# Stepwise edits to a minibinder against a DUF1349 domain-containing protein

The target is a DUF1349 domain-containing protein from Pseudomonadota, possibly a single domain of it.

Target sequence: MPTEFDLSSLTINGGANGSAQISDSRIELSAGPDTDWFHHPAEEFRKANVISVARTIEIPAFSVIARVSVGFKSSYDAGAIFLKCDDENWAKIAFELSGAGKPTIVSVVTRGISDDSDGPVWLGESVWLRLSCDGETIAFHFSEDGKFWNFQRWFSLPGLAKRPLTIGFGAQSPTGDGCVASFEGIELRPGQITNLRDGS

Starting binder sequence: MKKESKKIMKILKKLLGPEAAEKVKENLGVKDVTMKEAKKIMKKQLKKSGSTVSIYPNEKGDYVYEVYVDKDGNIVLALKSKKND

Here is the predicted structure of the unmutated complex.
């Protein structure tokens, strides 16, 4: 049974350069300039200054779902769903304007350092994104209609078995002057996905 | 004038512009609440159809301002809360 993501339980992060607008149907995040969440794989460079809204979660298995749209203006502008075990171990799936100037589904898995992966170019104005946890692993999916889910990535993080975990939404403008990301149709579904690759 | 009142007005003017900030000061005030109280208020207000809340962390990120707007576009409530309060 799907459970409504309780928007009234959210915690807001990201200094004065970002803001959030919440209604009963929508979260809208305004990212400030020079904002990112990324741990460079080779250099001692870490950034974690994005506007984000998050909650804790205690149940062992779940999926977080939203239809994401982003007012892209500059490379790497993005809106993302994330899961965080701690400051060194986290992951996000994003709708992002790539360095090649194309809207792209991008994922980042961080275990001390970040492991970036470009998924498909996505030419629609919005995309459904799903972050799922089965208690031991995390899976990322994307969808045109919120009904058929294309598999993107499957992995784990140190600390994933501990509770509470942090889940939420973030927005970034790493090279730009800001952007707005919108999250609609937000759901939190308890339980695990039986088959990660059959569209369910 | 108290130092806190000057700080609050500076923040509101930056967030809302000088005219709207004065309306909030004169007519509603900004309520100091705990984070727990702020979450309870948000739950109640967002049940009202067409209601929105705009949320502005301060520059340090240790305070959060919330401005509630009803379906007609009127500012009906303004809150200040401290993180982890």
């Amino acid at each position: 049974m799907p459970t409504e993501f309780d928007l009234s339980s959210l915690t807001i992060n990201g200094g004065a350069n970002g803001s959030a607008q919440i209604s009963d149907s929508r979260i809208e995040l305004s990212a400030g300039p020079d904002t990112d969440w990324f741990h460079h794989p080779a250099e001692e460079f870490r950034k974690a200054n994005v506007i984000s809204v998050a909650r804790t979660i205690e149940i062992p298995a779940f999926s977080v779902i939203a239809r994401v749209s982003v007012g892209f203006k500059s490379s790497y502008d993005a809106g993302a769903i994330f899961l965080k075990c701690d400051d060194e171990n986290w992951a996000k799936i994003a709708f992002e304007l790539s360095g090649a100037g194309k809207p792209t589904i991008v994922s980042v898995v961080t275990r001390g350092i970040s492991d970036d992966s470009d998924g498909p170019v996505w030419l629609g104005e919005s995309v459904w994104l799903r972050l799922s946890c089965d208690g031991e692993t995390i899976a990322f999916h994307f969808s045109e209609d919120g009904k058929f889910w294309n598999f993107q990535r499957w992995f784990s993080l140190p600390g994933l078995a501990k509770r509470p975990l942090t889940i939420g939404f973030g927005a970034q403008s790493p090279t730009g002057d800001g952007c707005v990301a919108s999250f609609e149709g937000i759901e939190l579904r308890p339980g695990q996905i039986t088959n990660l690759r059959d569209g369910s | 004038m108290k130092k806190e009142s000057k700080k609050i007005m500076k923040i509101l003017k930056k967030l809302l512009g000088p005219e709207a900030a004065e309306k909030v000061k004169e007519n509603l005030g900004v309520k100091d609440v705990t984070m727990k109280e702020a979450k309870k208020i948000m739950k109640k207000q967002l049940k009202k159809s067409g209601s929105t809340v705009s949320i502005y962390p301060n520059e340090k990120g240790d305070y959060v301002y919330e401005v509630y707007v009803d379906k007609d576009g009127n500012i009906v409530l303004a809150l200040k809360s401290k993180k982890n309060d």

All structures and effects on binding are computed from a model's view of the interface, not measured.

## 1. p.Tyr56Asp

The edit p.Tyr56Asp makes a far poorer predicted binder than the starting design, which remains the template (the best design so far). Tyr56, on binder strand 2, rests against target Ser19, whereas the aspartate variant cannot be placed on the target with confidence. Trading a broad aromatic ring for a short, charged group plausibly removes useful packing surface.

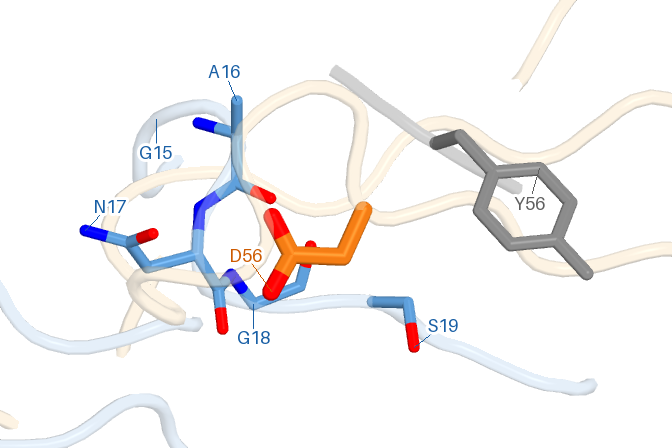
The p.Tyr56Asp variant laid onto the template's pose, with the old side chain in gray, the new one in orange and target Gly15 to Ser19 in blue. Dashes in these pictures mark polar contacts in a single prediction; the text follows the consensus of the predictions, so the two can differ.

## 2. p.Glu59Lys

This step, p.Glu59Lys, is predicted to be neutral and is not carried forward. Glu59 lies in a binder loop and only grazes target Gly15, while the lysine leans on target Ala16. Tolerance of a charge reversal suggests that charge matters little here.

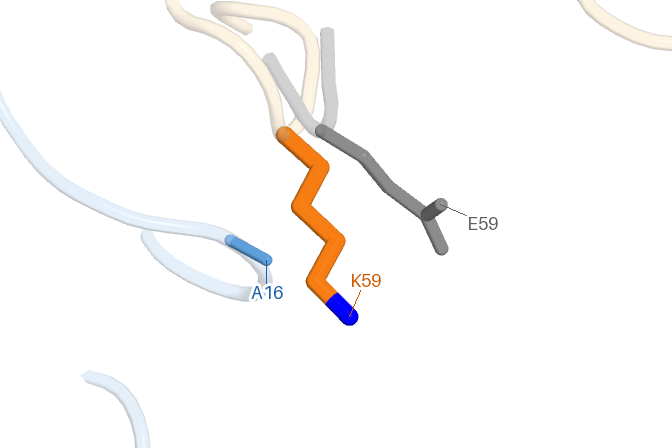
Binder edit p.Glu59Lys beside target Ala16.

## 3. p.Met42Arg

The edit p.Met42Arg is predicted to improve binding, and the variant becomes the template. Met42, on binder helix 3, lies against target Ser8. Arginine keeps that contact and adds hydrogen bonds to the backbone of target Ser8 and Leu10. Nearby, binder Lys39 now meets target Ser9 and hydrogen-bonds to its backbone. A long, positively charged side chain probably suits this polar patch, with its accessible carbonyl oxygens, better than methionine does.

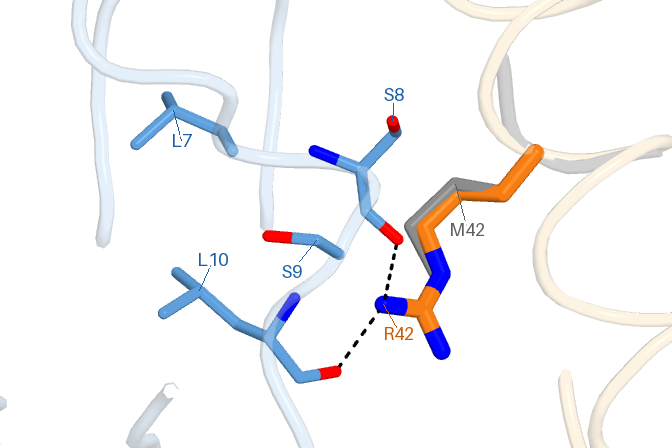
Binder edit p.Met42Arg with target Leu7, Ser8, Ser9 and Leu10.

## 4. p.Leu46Ile + p.Ile55Thr

Together, p.Leu46Ile + p.Ile55Thr are predicted to be strongly deleterious, so the template stands. On helix 3, Ile46 keeps leucine's contacts with target Ile22 and Ser23 and adds Ser8 and Asp24. On strand 2, Thr55 retains target Ile12 and the backbone hydrogen bond with Ala20 but no longer reaches Ile22. Binder Lys39 lets go of target Ser9 and Thr11, while binder Lys47 gains a salt bridge to target Glu4. A smaller, polar residue facing hydrophobic side chains is a plausible cause, although neither edit is tested alone.

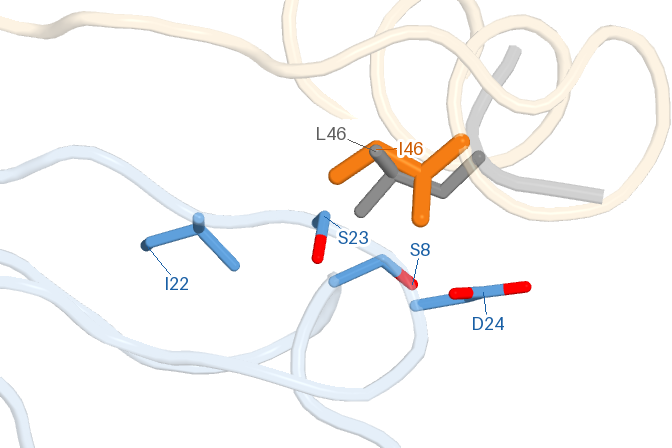
Binder edit p.Leu46Ile with target Ser8, Ile22, Ser23 and Asp24.

## 5. p.Lys39His + p.Arg42Val

With p.Lys39His + p.Arg42Val, the design is much less likely to bind, by the model, and both edits are dropped. In the template, these two helix 3 residues supply hydrogen bonds along target Ser8 to Thr11. The variant has no reliable placement, so its contacts are unknown. Both replacements are shorter, and valine's side chain has neither charge nor a hydrogen-bond donor, which may leave this polar stretch without a suitable partner.

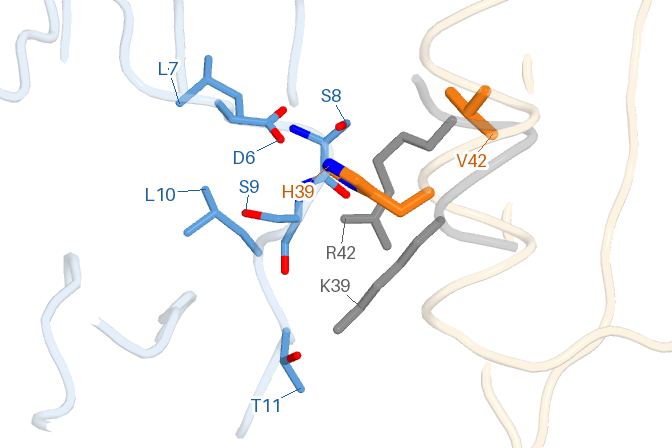
The p.Lys39His + p.Arg42Val variant laid onto the template's pose, beside target Asp6 to Thr11.

## 6. p.Lys80Ile + p.Lys83Met

The pair p.Lys80Ile + p.Lys83Met gives a better predicted binder and enters the template. Position 80, on binder strand 4, has no lasting contact with the target before or after. In a binder loop, Lys83 hydrogen-bonds to target Asn13 and the Ile12 backbone, whereas Met83 simply packs against Ile12. Covering that hydrophobic residue may be worth more than the polar bonds, but an indirect contribution from Ile80 cannot be excluded.

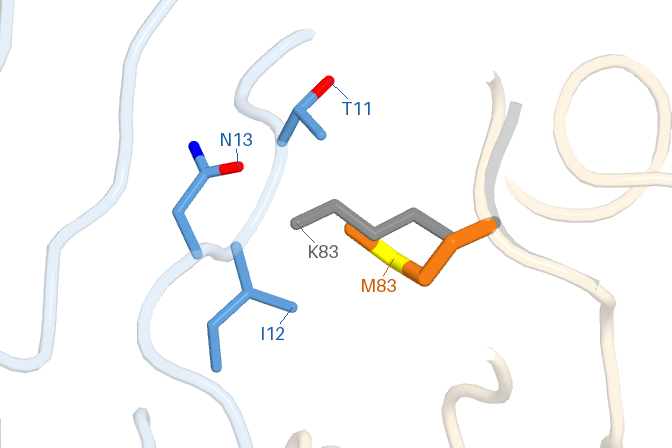
Binder edit p.Lys83Met with target Thr11, Ile12 and Asn13.

## 7. p.Ser51Gln + p.Val53Phe

Combining p.Ser51Gln + p.Val53Phe is predicted to impair binding severely, and the template is unchanged. Binder loop position 51 only skims the target with either residue. On strand 2, Phe53 keeps valine's backbone hydrogen bond and packing with target Ile22. Elsewhere, binder Lys43 loses target Ser8 and binder Ile55 loses target Ile22, while binder Thr52 gains target Ser23. The bulky ring may disturb the fit of its neighbors, though its effect is not separated from that of Gln51.

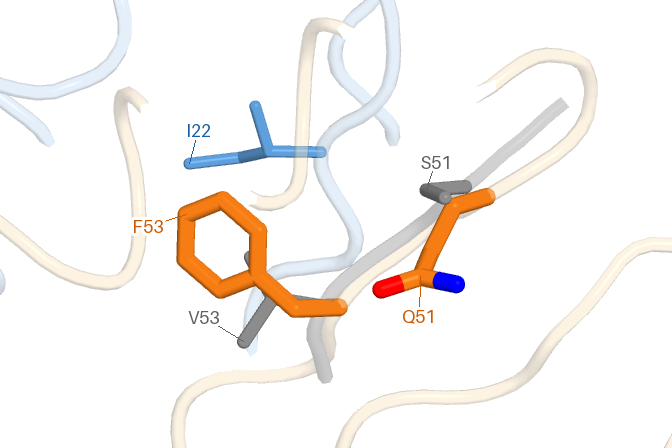
Binder edits p.Ser51Gln + p.Val53Phe with target Ile22.

## 8. p.Ile55Val

The single edit p.Ile55Val is predicted to be deleterious and is not kept. Valine preserves the backbone hydrogen bond with target Ala20 and the contact with Ile12 but falls short of Ile22. Binder Lys39 also stops packing against target Ser9. Since valine is just one carbon smaller than isoleucine, hydrophobic volume appears to matter at this position.

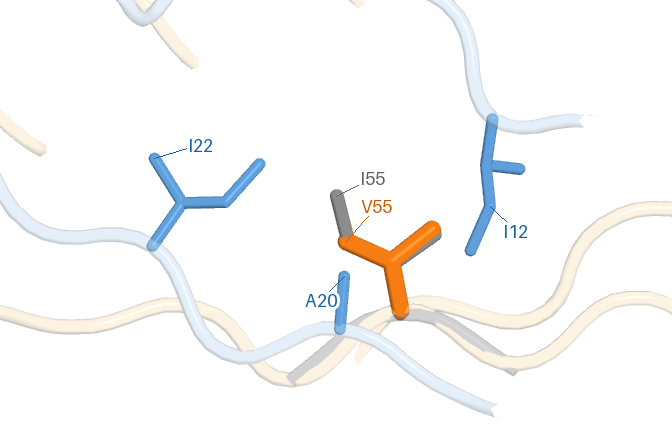
Binder edit p.Ile55Val with target Ile12, Ala20 and Ile22.

## 9. p.Ile55Thr + p.Met83Tyr

The variant p.Ile55Thr + p.Met83Tyr is a far poorer predicted binder and is set aside. Thr55 loses target Ile22, keeps Ile12 and adds a further hydrogen bond to the Ala20 backbone. Tyr83 stays on target Ile12, bonds to its backbone and also touches Thr11. Extra hydrogen bonds thus do not ensure a better prediction. Threonine at 55 is shared with step 4 and is the likelier cause, being both small and polar, but tyrosine may contribute.

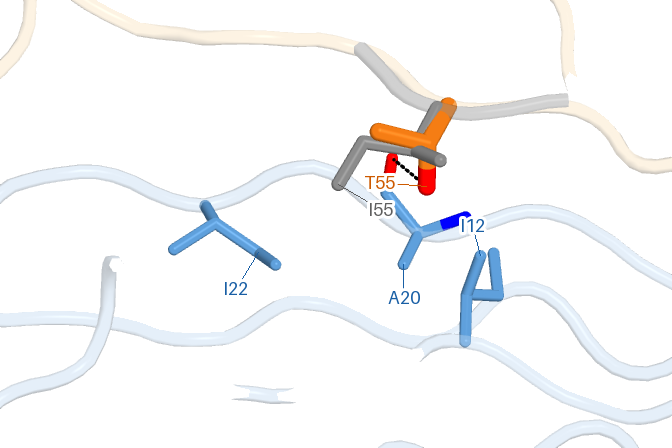
Binder edit p.Ile55Thr with target Ile12, Ala20 and Ile22.

## 10. p.Lys39Arg + p.Arg42Phe

Introducing p.Lys39Arg + p.Arg42Phe makes binding much less likely, by the model, and the template is retained. Arg39 rests on target Thr11 without lysine's hydrogen bonds to Ser9 and Thr11. Phe42 contacts target Ser8 and Ile22 but cannot reproduce arginine's bonds to the backbone. Binder Leu46 gains target Leu7 and Ser8, and binder Ile55 loses target Ile22. Added packing seems a poor substitute for the polar character of this helix face, although the cost cannot be divided between the edits.

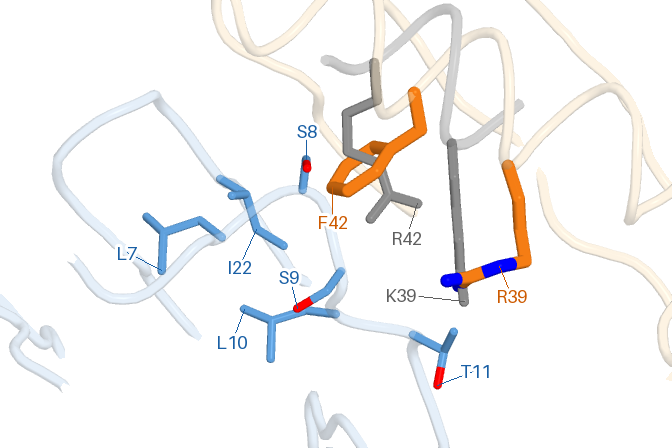
Binder edits p.Lys39Arg + p.Arg42Phe with target Leu7 to Thr11 and Ile22.

## 11. p.Arg42Lys

The edit p.Arg42Lys is predicted to be neutral, so arginine stays. Lysine still lies against target Ser8 but lacks the hydrogen bonds to the Ser8 and Leu10 backbone. Binder Lys39 loses its hydrogen bonds too, and target Ser8 exchanges binder Lys43 for binder Leu46 as a partner. These losses cost little, suggesting that length and positive charge at position 42 count for more than any particular bond.

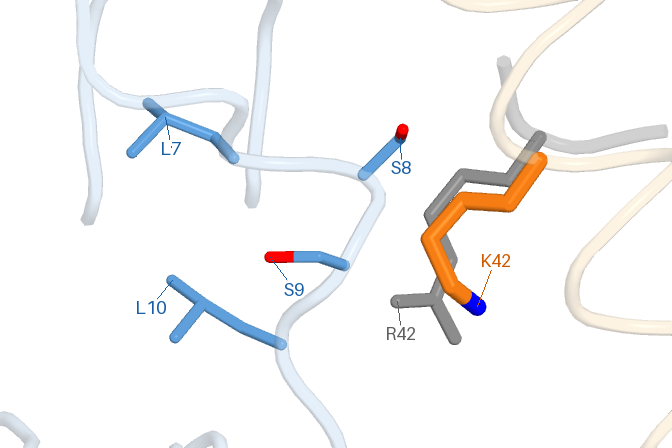
Binder edit p.Arg42Lys with target Leu7 to Leu10.

## 12. p.Val53Ala + p.Ile55Leu

With p.Val53Ala + p.Ile55Leu, predicted binding is about the same, and neither edit is adopted at this step. Ala53 gives up packing against target Ile22 but keeps the backbone hydrogen bond. Leu55 reproduces isoleucine's contacts with target Ile12, Ala20 and Ile22. Leucine presumably supplies the volume that valine lacks at 55, while position 53 may work mainly through its backbone.

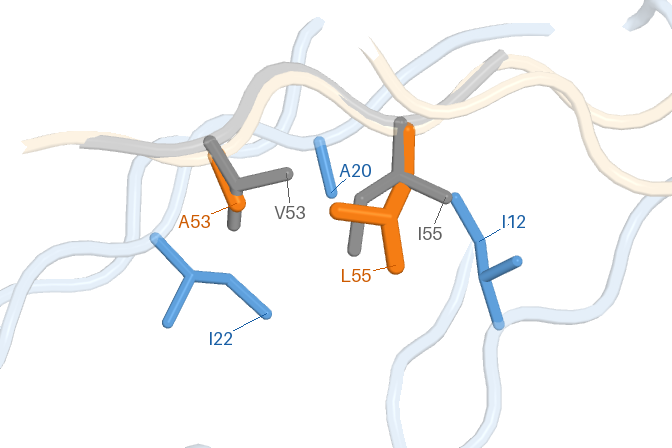
Binder edits p.Val53Ala + p.Ile55Leu with target Ile12, Ala20 and Ile22.

## 13. p.Pro57Ser

The edit p.Pro57Ser is predicted neither to improve nor to impair binding, and proline is kept. Pro57, on binder strand 2, sits against target Ile12, Gly15 and Ile51. Serine retains only Gly15 of these but hydrogen-bonds to the backbone of target Gly15 and Ala16. Binder Ile55 also slips off target Ile22. The new polar bonds may roughly offset the lost hydrophobic packing.

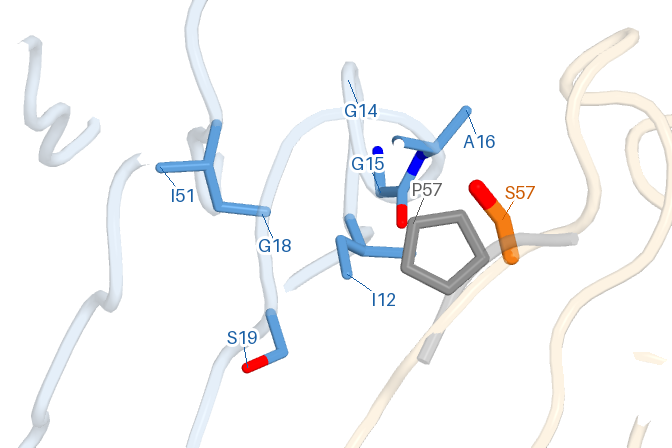
Binder edit p.Pro57Ser with target residues including Ile12, Gly15, Ala16 and Ile51.

## 14. p.Val53Ile

After p.Val53Ile, the design is about as likely to bind, by the model, and the template does not change. Ile53 keeps the backbone hydrogen bond with target Ile22 but, despite its extra carbon, no longer packs against it. Binder Leu46 picks up target Leu7 and Ser8. As with alanine, the side-chain contact at 53 appears dispensable.

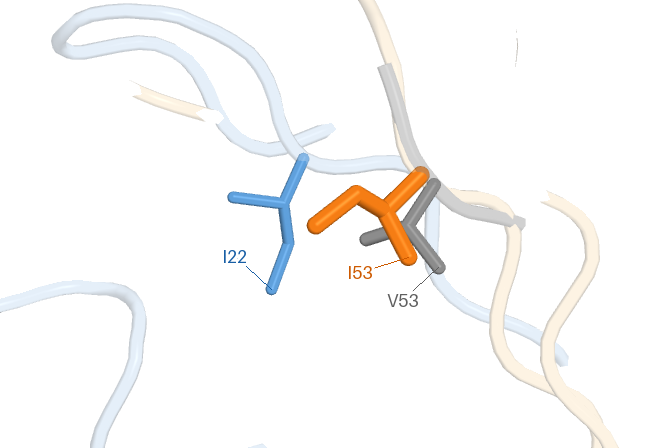
Binder edit p.Val53Ile beside target Ile22.

## 15. p.Lys39Tyr + p.Glu59Arg

The combination p.Lys39Tyr + p.Glu59Arg is predicted to be neutral and is not carried forward. Tyr39 maintains a hydrogen bond to target Thr11 but loses Ser9, and Arg59 gives up glutamate's contact with target Ala16. Binder Leu46 and Pro57 gain target Ser8 and Gly14, respectively. Lysine therefore seems replaceable at 39, at least while binder Arg42 is present.

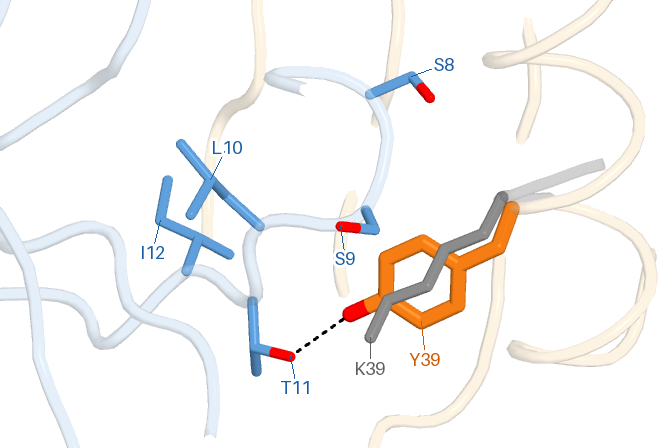
Binder edit p.Lys39Tyr with target Ser8 to Ile12.

## 16. p.Ser54Thr + p.Ile55Leu

The strand 2 edits p.Ser54Thr + p.Ile55Leu are predicted to be beneficial, and both join the template. Ser54 hydrogen-bonds to target Gln21, whereas Thr54 only brushes target Ser19 to Gln21. Leu55 keeps target Ile12 and the backbone bond with Ala20, but neither it nor binder Val53 now packs against target Ile22. The contacts do not explain the gain. Threonine's preference for β-strands might help, but neither edit is tested alone.

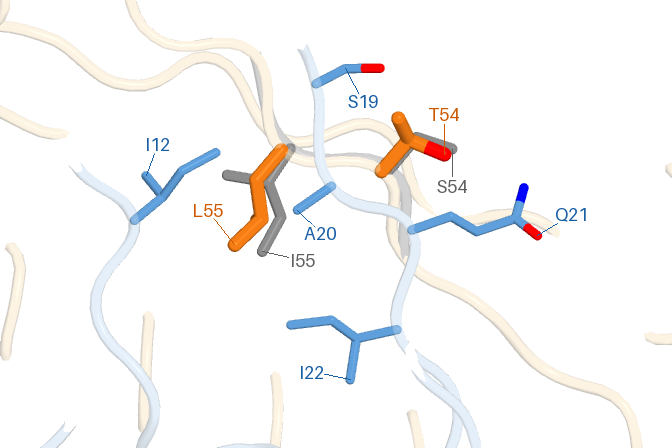
Binder edits p.Ser54Thr + p.Ile55Leu with target Ile12 and Ser19 to Ile22.

## 17. p.Arg42Ser + p.Val53Ile

The pair p.Arg42Ser + p.Val53Ile yields a poorer predicted binder and is discarded. Ser42 hardly reaches target Ser8 and makes none of arginine's hydrogen bonds, while Ile53 keeps the backbone bond with target Ile22. Binder Lys39 loses its packing with target Ser9, and new contacts with target Leu7, Thr11 and Gln21 do not compensate. Because p.Val53Ile alone is predicted to be neutral on the preceding template, the short, uncharged serine is the probable cause.

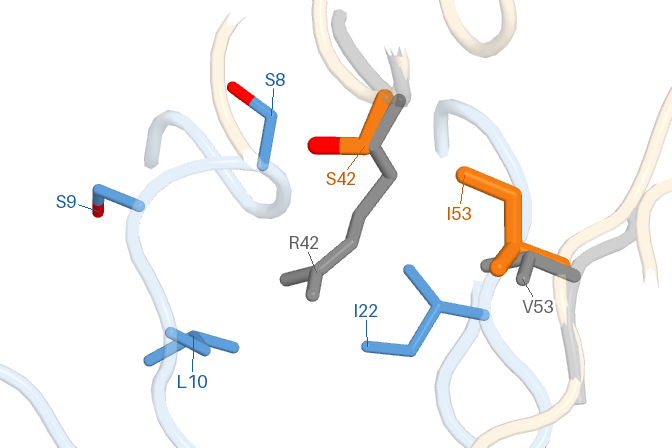
Binder edits p.Arg42Ser + p.Val53Ile with target Ser8, Ser9, Leu10 and Ile22.

## The final design and what the predictions favor

The best design overall is the template from step 16, carrying p.Met42Arg + p.Ser54Thr + p.Ile55Leu + p.Lys80Ile + p.Lys83Met. It is a far better predicted binder than the starting design, and its interface is modelled with confidence.

Final binder sequence: MKKESKKIMKILKKLLGPEAAEKVKENLGVKDVTMKEAKKIRKKQLKKSGSTVTLYPNEKGDYVYEVYVDKDGNIVLALISKMND

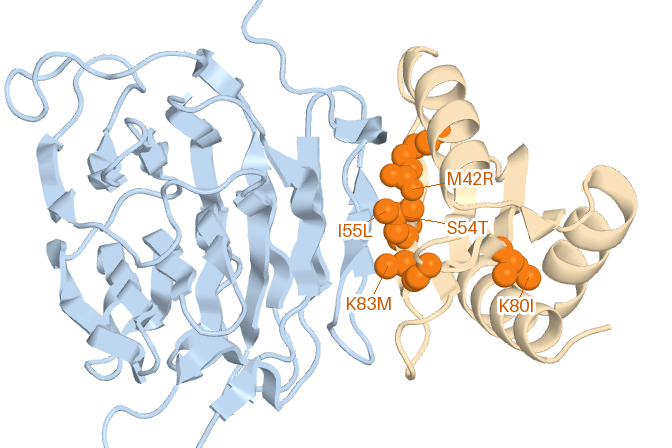
The whole final complex, with the target in pale blue, the binder in pale orange and side chains that differ from the start as orange spheres.

The predictions favor a binder strand that pairs with the target's strand, through backbone hydrogen bonds from binder positions 53 and 55 to target Ile22 and Ala20. Position 55 does best with leucine or isoleucine, while 53 accepts valine, isoleucine or, alongside Leu55, alanine. Target Ile12 serves as a hydrophobic focus, covered by binder Leu55, Pro57 and Val64, and binder Tyr56 lies over target Ser19.

On binder helix 3, the predictions favor a long, positively charged residue at 42, arginine or lysine, facing target Ser8 to Leu10. Binder Lys39 bonds to target Ser9 and Thr11, although tyrosine appears tolerated, and binder Lys43 and Leu46 pack around target Ser8. Binder positions 57 and 59 accept the replacements tried. Thr54 with Leu55, and Ile80 with Met83, are supported only as pairs.

The clearest binder residues to avoid are aspartate at 56 and valine at 55. Combined edits also argue, less directly, against threonine at 55, phenylalanine at 53, and valine, phenylalanine or serine at 42. Across these steps, predicted binding seems to follow the size and chemistry of key side chains more closely than the number of contacts gained.